# Designing a minibinder for a hemerythrin HHE domain

The surface covered by this binder is mostly helical, with adjoining loops, and mixes aromatic, aliphatic and charged side chains. It belongs to the hemerythrin HHE cation binding domain protein from Actinomycetes.

Target sequence: MDQLTAFGNQLLAVHGWLREQLGRLRDAAEDGTAVDTSDLDLRAHCFAFCAALEDHHRLEDTSVFLAVVAEYPELESVVAELMRDHEQIAALLRQVRIVADALADEPSPEELRRLRNELDGLAALAESHFTYEERKLVAALDQLTGGDLAPFADPALADHVRQNNSRG

Starting minibinder, 69 residues: SLQEMLDRMEELLNSENPPLATVVVIVYLEVLVDNPDKFTPEEIEKLKDFIEKHEDKFGDKYEELMAKL

Computed backbone of the complex, before any changes:
């Protein structure tokens, strides 16, 4: 992705990456196969995905959406809807963590089905949310300058993550 | 293998979306360092080298990870 690419295209790229990771998790929960060639188990991959999606939404809530509303006040109701979606997604992510944490070292078919059901519900809500967000915000994001906005591809993610104690 | 996991984490850190990939790598590293008995002393050194190589990406998590090794 070009560094001069507008923030709307960065959003599309981040959402594409998240869709892909979630798809790999859902496939692993269906087959009981590894997500990749690593020795990491399905629990670790679930925890990592949940962390990534939560961090993406935290950046939006605390930076991106504030910048959008400051420049385009008419989008305040759209942003409010998106933030409500984030709360619903957070609730589903808590359920994914609970189910993943309870998995045995060699999960049974029933355990995998429970996880897949949670991941399917998450995927449906996330897809509806990503599609709505993209439709409503990409044009506005493309018009924002790179002033005070932390871009989605900012390598300073560790500074944002230092607020981990608010994520309990 | 450990080397395959390190290669995958390196690939993630070099992806087009490094901020989210870094969050994923940190979680993977937390799992690895919580199970040090699964690795030879040589493999532990490789883990340390990887974490040190990318210290600037991990912030406060760097010291937490290294303390477990």
């Amino acid at each position: 992705m070009d560094q001069l690419t507008a923030f709307g295209n960065q959003l599309l790229a981040v959402h594409g990456w998240l869709r892909e990771q979630l798809g790999r998790l859902r496939d692993a929960a269906e087959d009981g196969t590894a997500v990749d060639t690593s020795d990491l188990d399905l629990r670790a991959h679930c925890f990592a995905f949940c962390a990534a999606l939560e961090d993406h939404h935290r950046l939006e809530d605390t930076s991106v959406f504030l910048a959008v509303v400051a420049e385009y006040p008419e989008l305040e109701s759209v942003v409010a809807e998106l933030m409500r979606d984030h709360e619903q997604i957070a609730a589903l992510l808590r359920q994914v963590r609970i189910v993943a944490d309870a998995l045995a070292d060699e999960p049974s078919p029933e355990e995998l089905r429970r996880l897949r059901n949670e991941l399917d519900g998450l995927a449906a809500l996330a897809e509806s949310h990503f599609t709505y967000e993209e439709r409503k915000l990409v044009a506005a994001l493309d018009q924002l300058t790179g002033g005070d906005l932390a871009p989605f591809a900012d390598p300073a993610l560790a500074d944002h993550v230092r607020q981990n104690n608010s994520r309990g | 293998s450990l080397q395959e996991m390190l290669d995958r984490m390196e690939e993630l850190l070099n992806s087009e979306n490094p901020p989210l990939a870094t969050v994923v790598v940190i979680v993977y590293l937390e799992v690895l360092v919580d199970n040090p008995d699964k690795f030879t002393p040589e493999e532990i050194e490789k883990l340390k080298d990887f974490i040190e190589k990318h210290e600037d990406k991990f912030g406060d998590k760097y010291e937490e990870l290294m303390a477990k090794l």

All structures and changes in binding described here are computed, and none has been checked by experiment.

Each variant mutates the parent, meaning the best binder so far. Its mutations carry forward only if it becomes the new parent.

## 1. Ser1 to Gln

Problem: What does changing Ser1 to Gln, at the binder's N-terminus, do?

Solution: Predicted affinity is about the same. Neither design can be placed reliably on the target, so there are no contacts to compare.

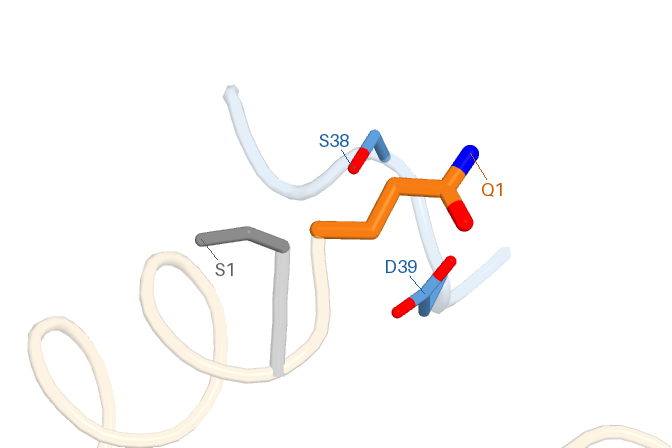
Ser1 to Gln, with the old side chain gray, the new one orange, and target Ser38 and Asp39 blue. The close-ups each come from a single predicted structure, whose polar contacts are dashed; a bond that most other predictions lack is treated as absent in the text.

## 2. Val24 to Ala, Tyr28 to Gln

Problem: How do Val24 to Ala and Tyr28 to Gln, both in binder helix 2, fare?

Solution: Together they are predicted to diminish binding. Both remove nonpolar surface, but with no dependable pose before or after, the cause is uncertain.

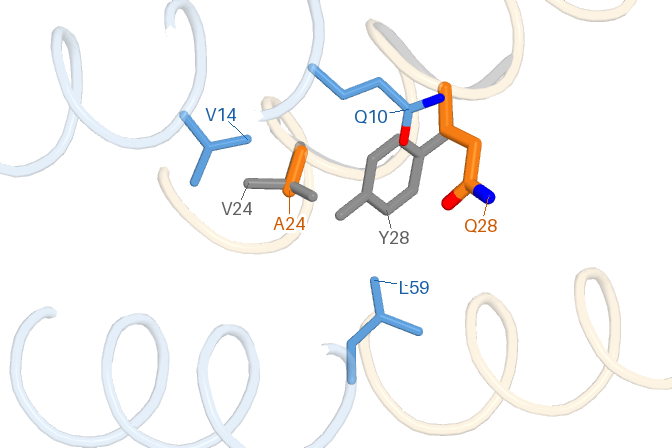
Val24 to Ala and Tyr28 to Gln, the old binder overlaid on the new pose, with target Gln10, Val14 and Leu59.

## 3. Leu32 to Ile

Problem: Does Leu32 to Ile, in helix 2, matter?

Solution: Predicted affinity is higher, and this variant becomes the parent. The binder now takes a defined position, with Ile32 against target Leu40. Moving the side chain's branch may improve this hydrophobic fit.

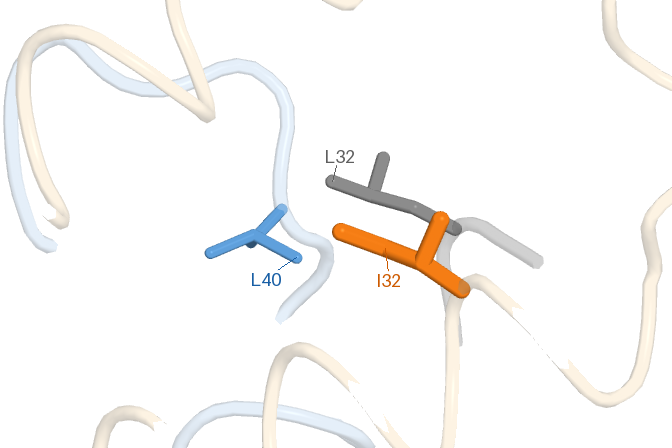
Leu32 to Ile, with target Leu40.

## 4. Glu16 to Gly

Problem: What follows from Glu16 to Gly in a binder loop?

Solution: Predicted affinity is lower, and the pose becomes uncertain. Glu16 has no consistent target partner, so contacts do not explain this. Glycine may make the loop too flexible.

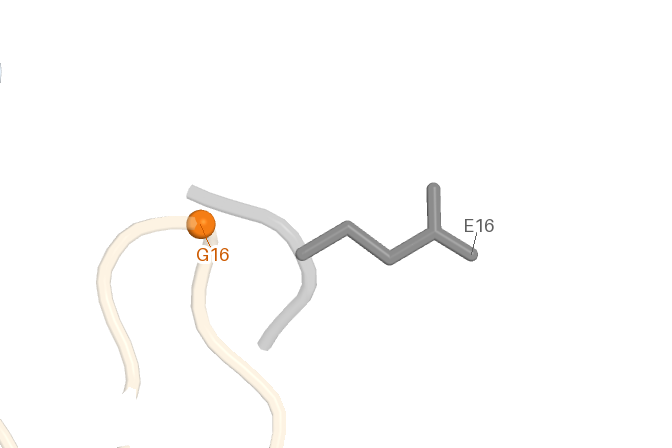
Glu16 to Gly, with no target residue close enough to draw.

## 5. Val24 to Ile, Val31 to Tyr

Problem: How does helix 2 respond to Val24 to Ile with Val31 to Tyr?

Solution: The pair is predicted to diminish binding sharply. In the parent, Val24 meets target Trp17 and Ala48, and Val31 meets target Ala44. The variant has no reliable pose. Added bulk may crowd the interface, though neither mutation can be blamed individually.

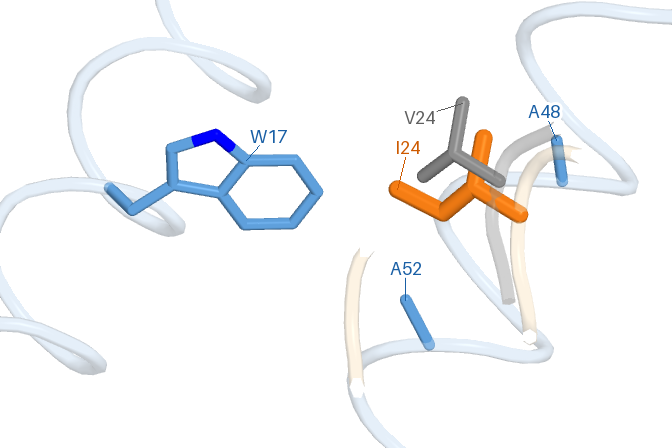
Val24 to Ile, with target Trp17, Ala48 and Ala52.

## 6. Asp60 to Glu

Problem: What is the effect of Asp60 to Glu in helix 4?

Solution: Predicted binding is essentially unchanged. The charge is preserved, and neither side chain stays in contact with the target.

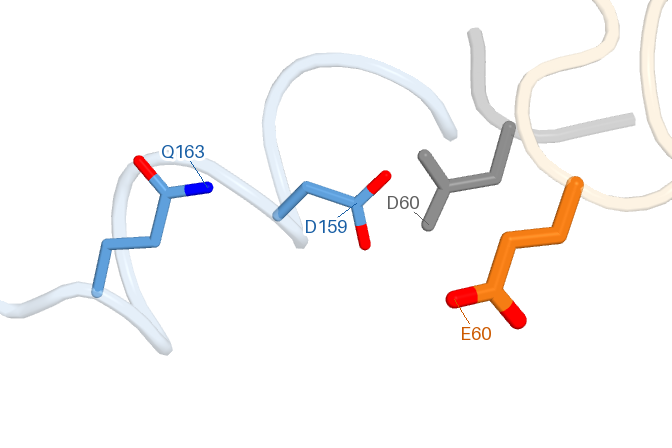
Asp60 to Glu, with target Asp159 and Gln163.

## 7. Met5 to Leu

Problem: How does Met5 to Leu, in helix 1, compare with the parent?

Solution: Its predicted affinity is lower. Met5 lies against target Asp39 and Leu40, whereas leucine keeps only Leu40. Binder Ile32 also loses target Leu40, although binder Val23 gains target Ala52. The shorter, branched side chain may fit this loop less well.

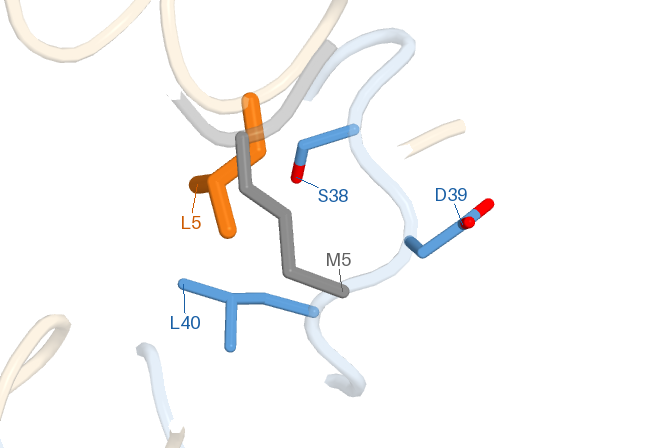
Met5 to Leu, with target Ser38, Asp39 and Leu40.

## 8. Asp56 to Asn, Asp60 to Glu

Problem: What if Asp56 to Asn, in helix 3, accompanies Asp60 to Glu?

Solution: Predicted affinity holds about level. The binder shifts, but neither position engages the target consistently, before or after.

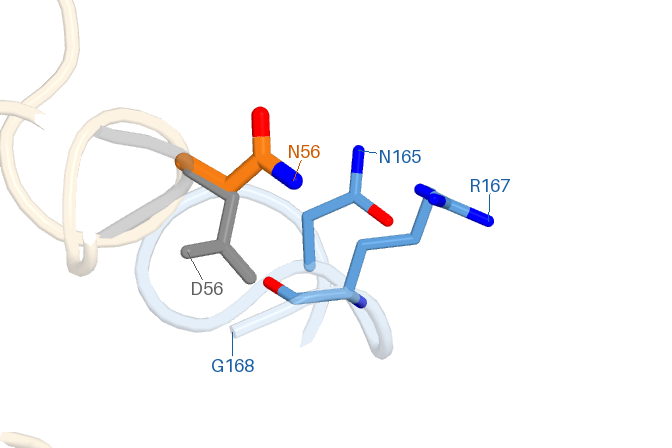
Asp56 to Asn, the old binder overlaid on the new pose, with target Asn165, Arg167 and Gly168.

## 9. Tyr28 to Val

Problem: What happens with Tyr28 to Val in helix 2?

Solution: Predicted affinity is far lower. Tyr28 rests against target Leu40, Ala44, His45 and Ala48 and hydrogen bonds to His45. Valine has neither the ring nor the hydroxyl, which probably explains why the variant finds no settled pose.

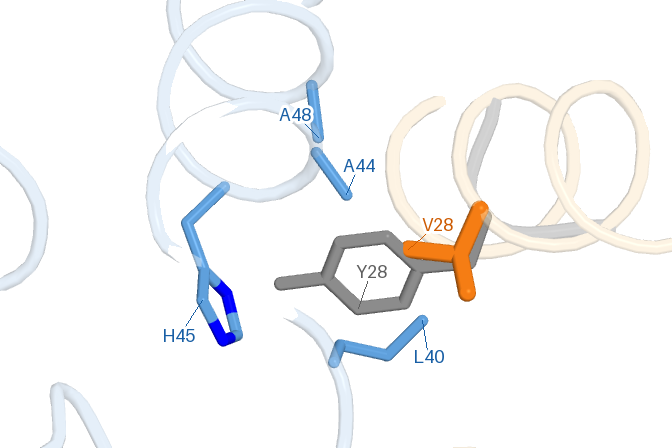
Tyr28 to Val, overlaid on the parent's pose, with target Leu40, Ala44, His45 and Ala48.

## 10. Met5 to Phe

Problem: How does an aromatic replacement, Met5 to Phe, fare?

Solution: It is predicted to diminish binding. Like leucine, phenylalanine keeps target Leu40 and loses Asp39. Both results suggest that methionine's slender, flexible shape matters beyond its hydrophobicity.

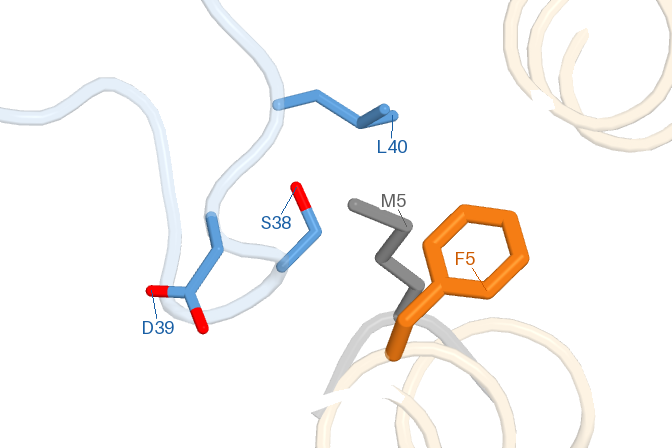
Met5 to Phe, with target Ser38, Asp39 and Leu40.

## 11. Pro18 to Val, Val31 to Ile

Problem: What do Pro18 to Val and Val31 to Ile do in helix 2?

Solution: Predicted binding stays much the same. Position 18 loses its contact with target Val14, while Ile31 keeps target Ala44 and adds Phe47. The loss and gain may cancel, or both may be minor.

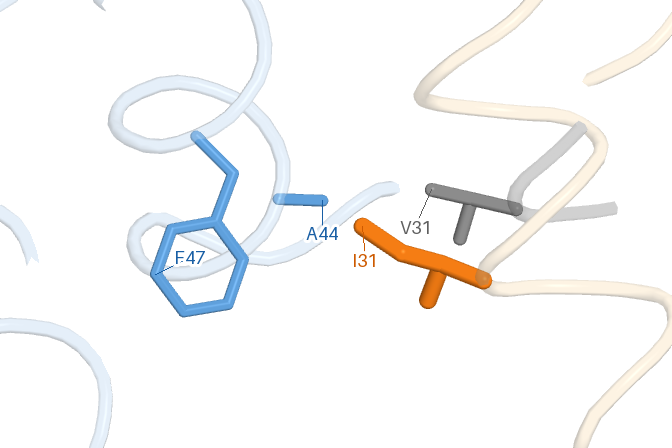
Val31 to Ile, with target Ala44 and Phe47.

## 12. Val24 to Trp, Tyr28 to Ile

Problem: What results when Val24 to Trp and Tyr28 to Ile move the aromatic bulk by a helical turn?

Solution: Predicted affinity is lower. In a shifted pose, Trp24 keeps target Trp17 and Ala48 and adds Gln21, His45 and Phe49. Ile28 retains only target Leu40, without the hydrogen bond. Losing tyrosine plausibly outweighs the new packing, though tryptophan's own effect is unresolved.

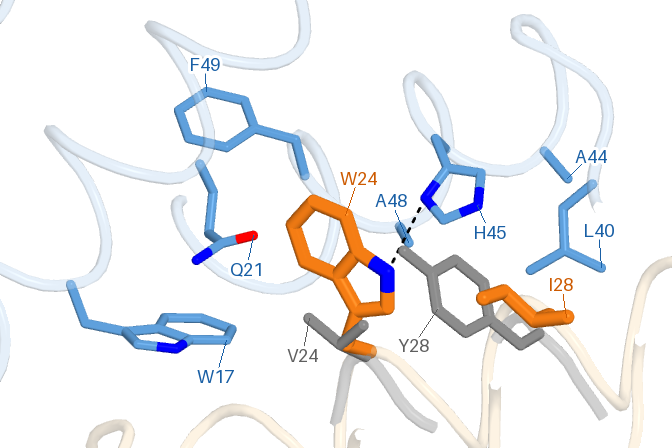
Val24 to Trp and Tyr28 to Ile, with target Trp17, Gln21, Leu40, His45 and Phe49.

## 13. Val24 to Met, Glu55 to Lys

Problem: How does Val24 to Met fare alongside Glu55 to Lys in helix 3?

Solution: The pair is predicted to boost binding greatly, and both mutations join Ile32 in the new parent. Met24 keeps valine's contacts with target Trp17 and Ala48 and also reaches Gln21, Phe49 and Ala52. Position 55 has no lasting target contact in either design, so methionine filling this largely hydrophobic patch is the likelier cause, though no variant isolates it.

The pose also shifts. Binder Arg8 and Glu11 form salt bridges with target Asp41 and Arg24, respectively, and binder Met5 now meets Asp41. Target Asp39 loses its contact with binder Met5 and its backbone hydrogen bond with binder Ser1, but also escapes the like charge of binder Glu4.

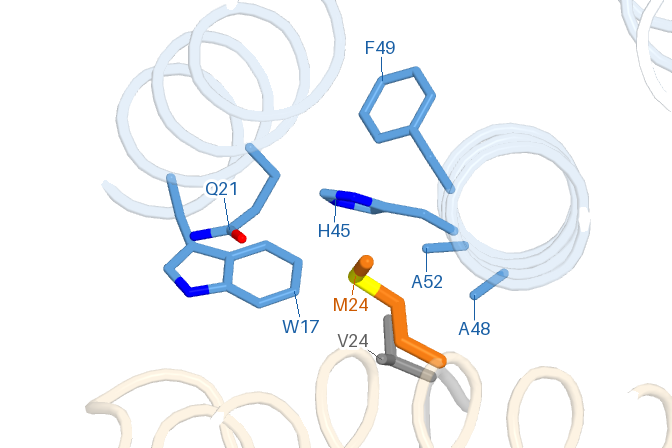
Val24 to Met, with target Trp17, Gln21, His45, Ala48, Phe49 and Ala52.

## 14. Ser1 to Arg, Phe39 to Ile

Problem: Do the loop mutations Ser1 to Arg and Phe39 to Ile make a difference?

Solution: Predicted affinity is similar. Ser1 only grazes target Asp36 and Thr37, whereas Arg1 lies against Ser38. Ile39 merely brushes target Leu40, where phenylalanine sits snugly. New contacts may compensate: binder Met5 and Lys38 with target Leu40, and binder Val31 with target Arg43.

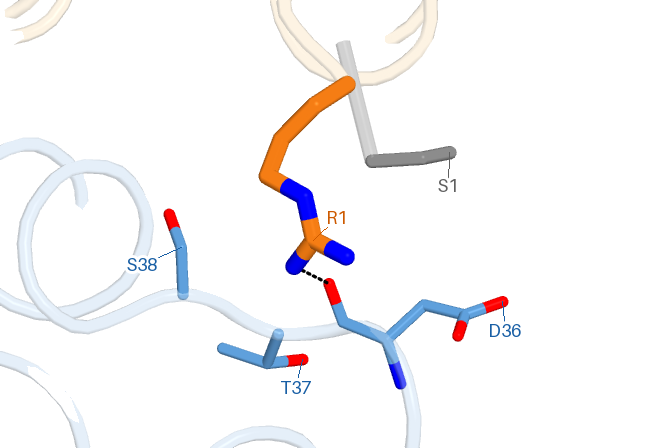
Ser1 to Arg, with target Asp36, Thr37 and Ser38.

## 15. Glu4 to Ile

Problem: What does Glu4 to Ile do in helix 1?

Solution: Predicted binding hardly moves. Isoleucine removes a negative charge near target Asp41 and touches Asp36, while binder Leu20 loses target Asp55. Any relief of repulsion appears small or offset.

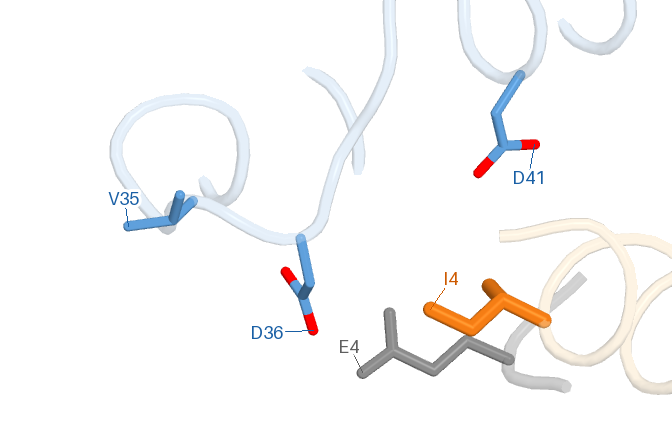
Glu4 to Ile, with target Val35, Asp36 and Asp41.

## 16. Leu20 to Glu, Ala21 to Pro

Problem: What comes of Leu20 to Glu and Ala21 to Pro, early in helix 2?

Solution: Predicted affinity is much lower. Leu20 nestles against target Trp17, Leu18, Ala52 and Asp55, whereas glutamate gives up that packing and brings a like charge near Asp55. Pro21 only skims target Trp17, which alanine rests on. Binder Asn17 loses Trp17 too, although binder Pro19 gains target Val14. Charge in a hydrophobic patch is a likely problem, but proline may also disturb the helix.

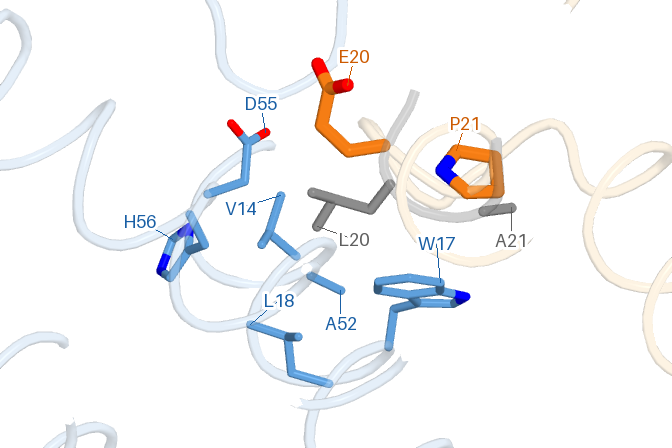
Leu20 to Glu and Ala21 to Pro, with target Val14, Trp17, Leu18, Ala52 and Asp55.

## 17. Asn35 to His, Lys38 to Leu

Problem: How do the loop mutations Asn35 to His and Lys38 to Leu fare?

Solution: Predicted affinity is about unchanged. His35 touches target Leu40, as asparagine does. Leu38 just brushes that residue and gives up lysine's salt bridges with target Asp39 and Asp105, but also removes a positive charge near target Arg43. These effects may balance.

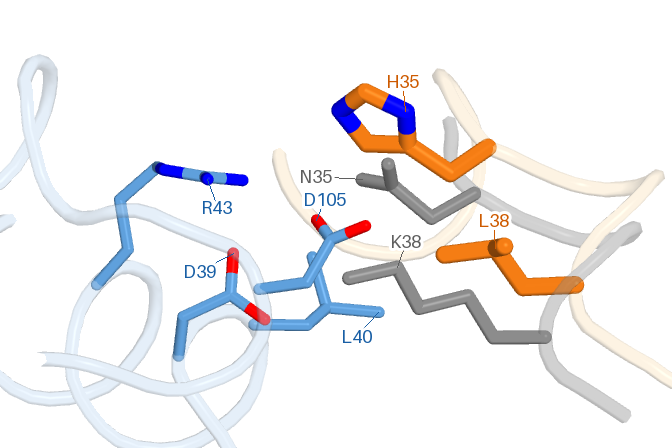
Asn35 to His and Lys38 to Leu, with target Asp39, Leu40, Arg43 and Asp105.

## What this target wants

The best design is variant 13, which carries Leu32 to Ile, Val24 to Met and Glu55 to Lys. Its predicted affinity is far higher than the starting design's, and its interface is modelled with confidence.

Final sequence: SLQEMLDRMEELLNSENPPLATVMVIVYLEVIVDNPDKFTPEEIEKLKDFIEKHKDKFGDKYEELMAKL

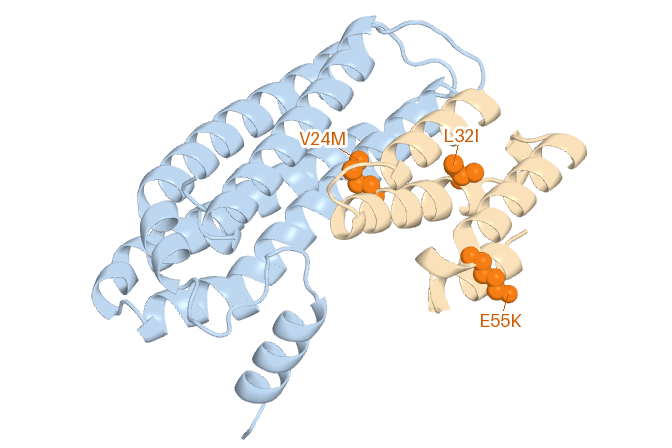
The final complex, with the target pale blue, the binder pale orange, and side chains that differ from the start as orange spheres.

The predictions favor a hydrophobic face on binder helix 2, laid across target Trp17 and the stretch from Ala44 to Ala52. That face does best with a nonpolar leucine at 20, a small alanine at 21, a long, flexible methionine at 24 and tyrosine at 28, which in the final pose hydrogen bonds to target Asp41. Valines at binder positions 23, 27 and 31 complete it. Isoleucine is preferred to leucine at 32, although its contact with target Leu40 is absent from the final pose.

At the rim, the predictions favor methionine over leucine or phenylalanine at binder position 5. Binder Arg8 and Glu11 pair with opposite target charges, but their contributions are untested. The mutations tried at binder positions 1, 4, 35, 38, 39, 56 and 60 make little net difference.

The predictions argue against replacing binder Tyr28 or putting glycine at 16. They also disfavor Glu20 with Pro21, and Ile24 with Tyr31, each tested only as a pair.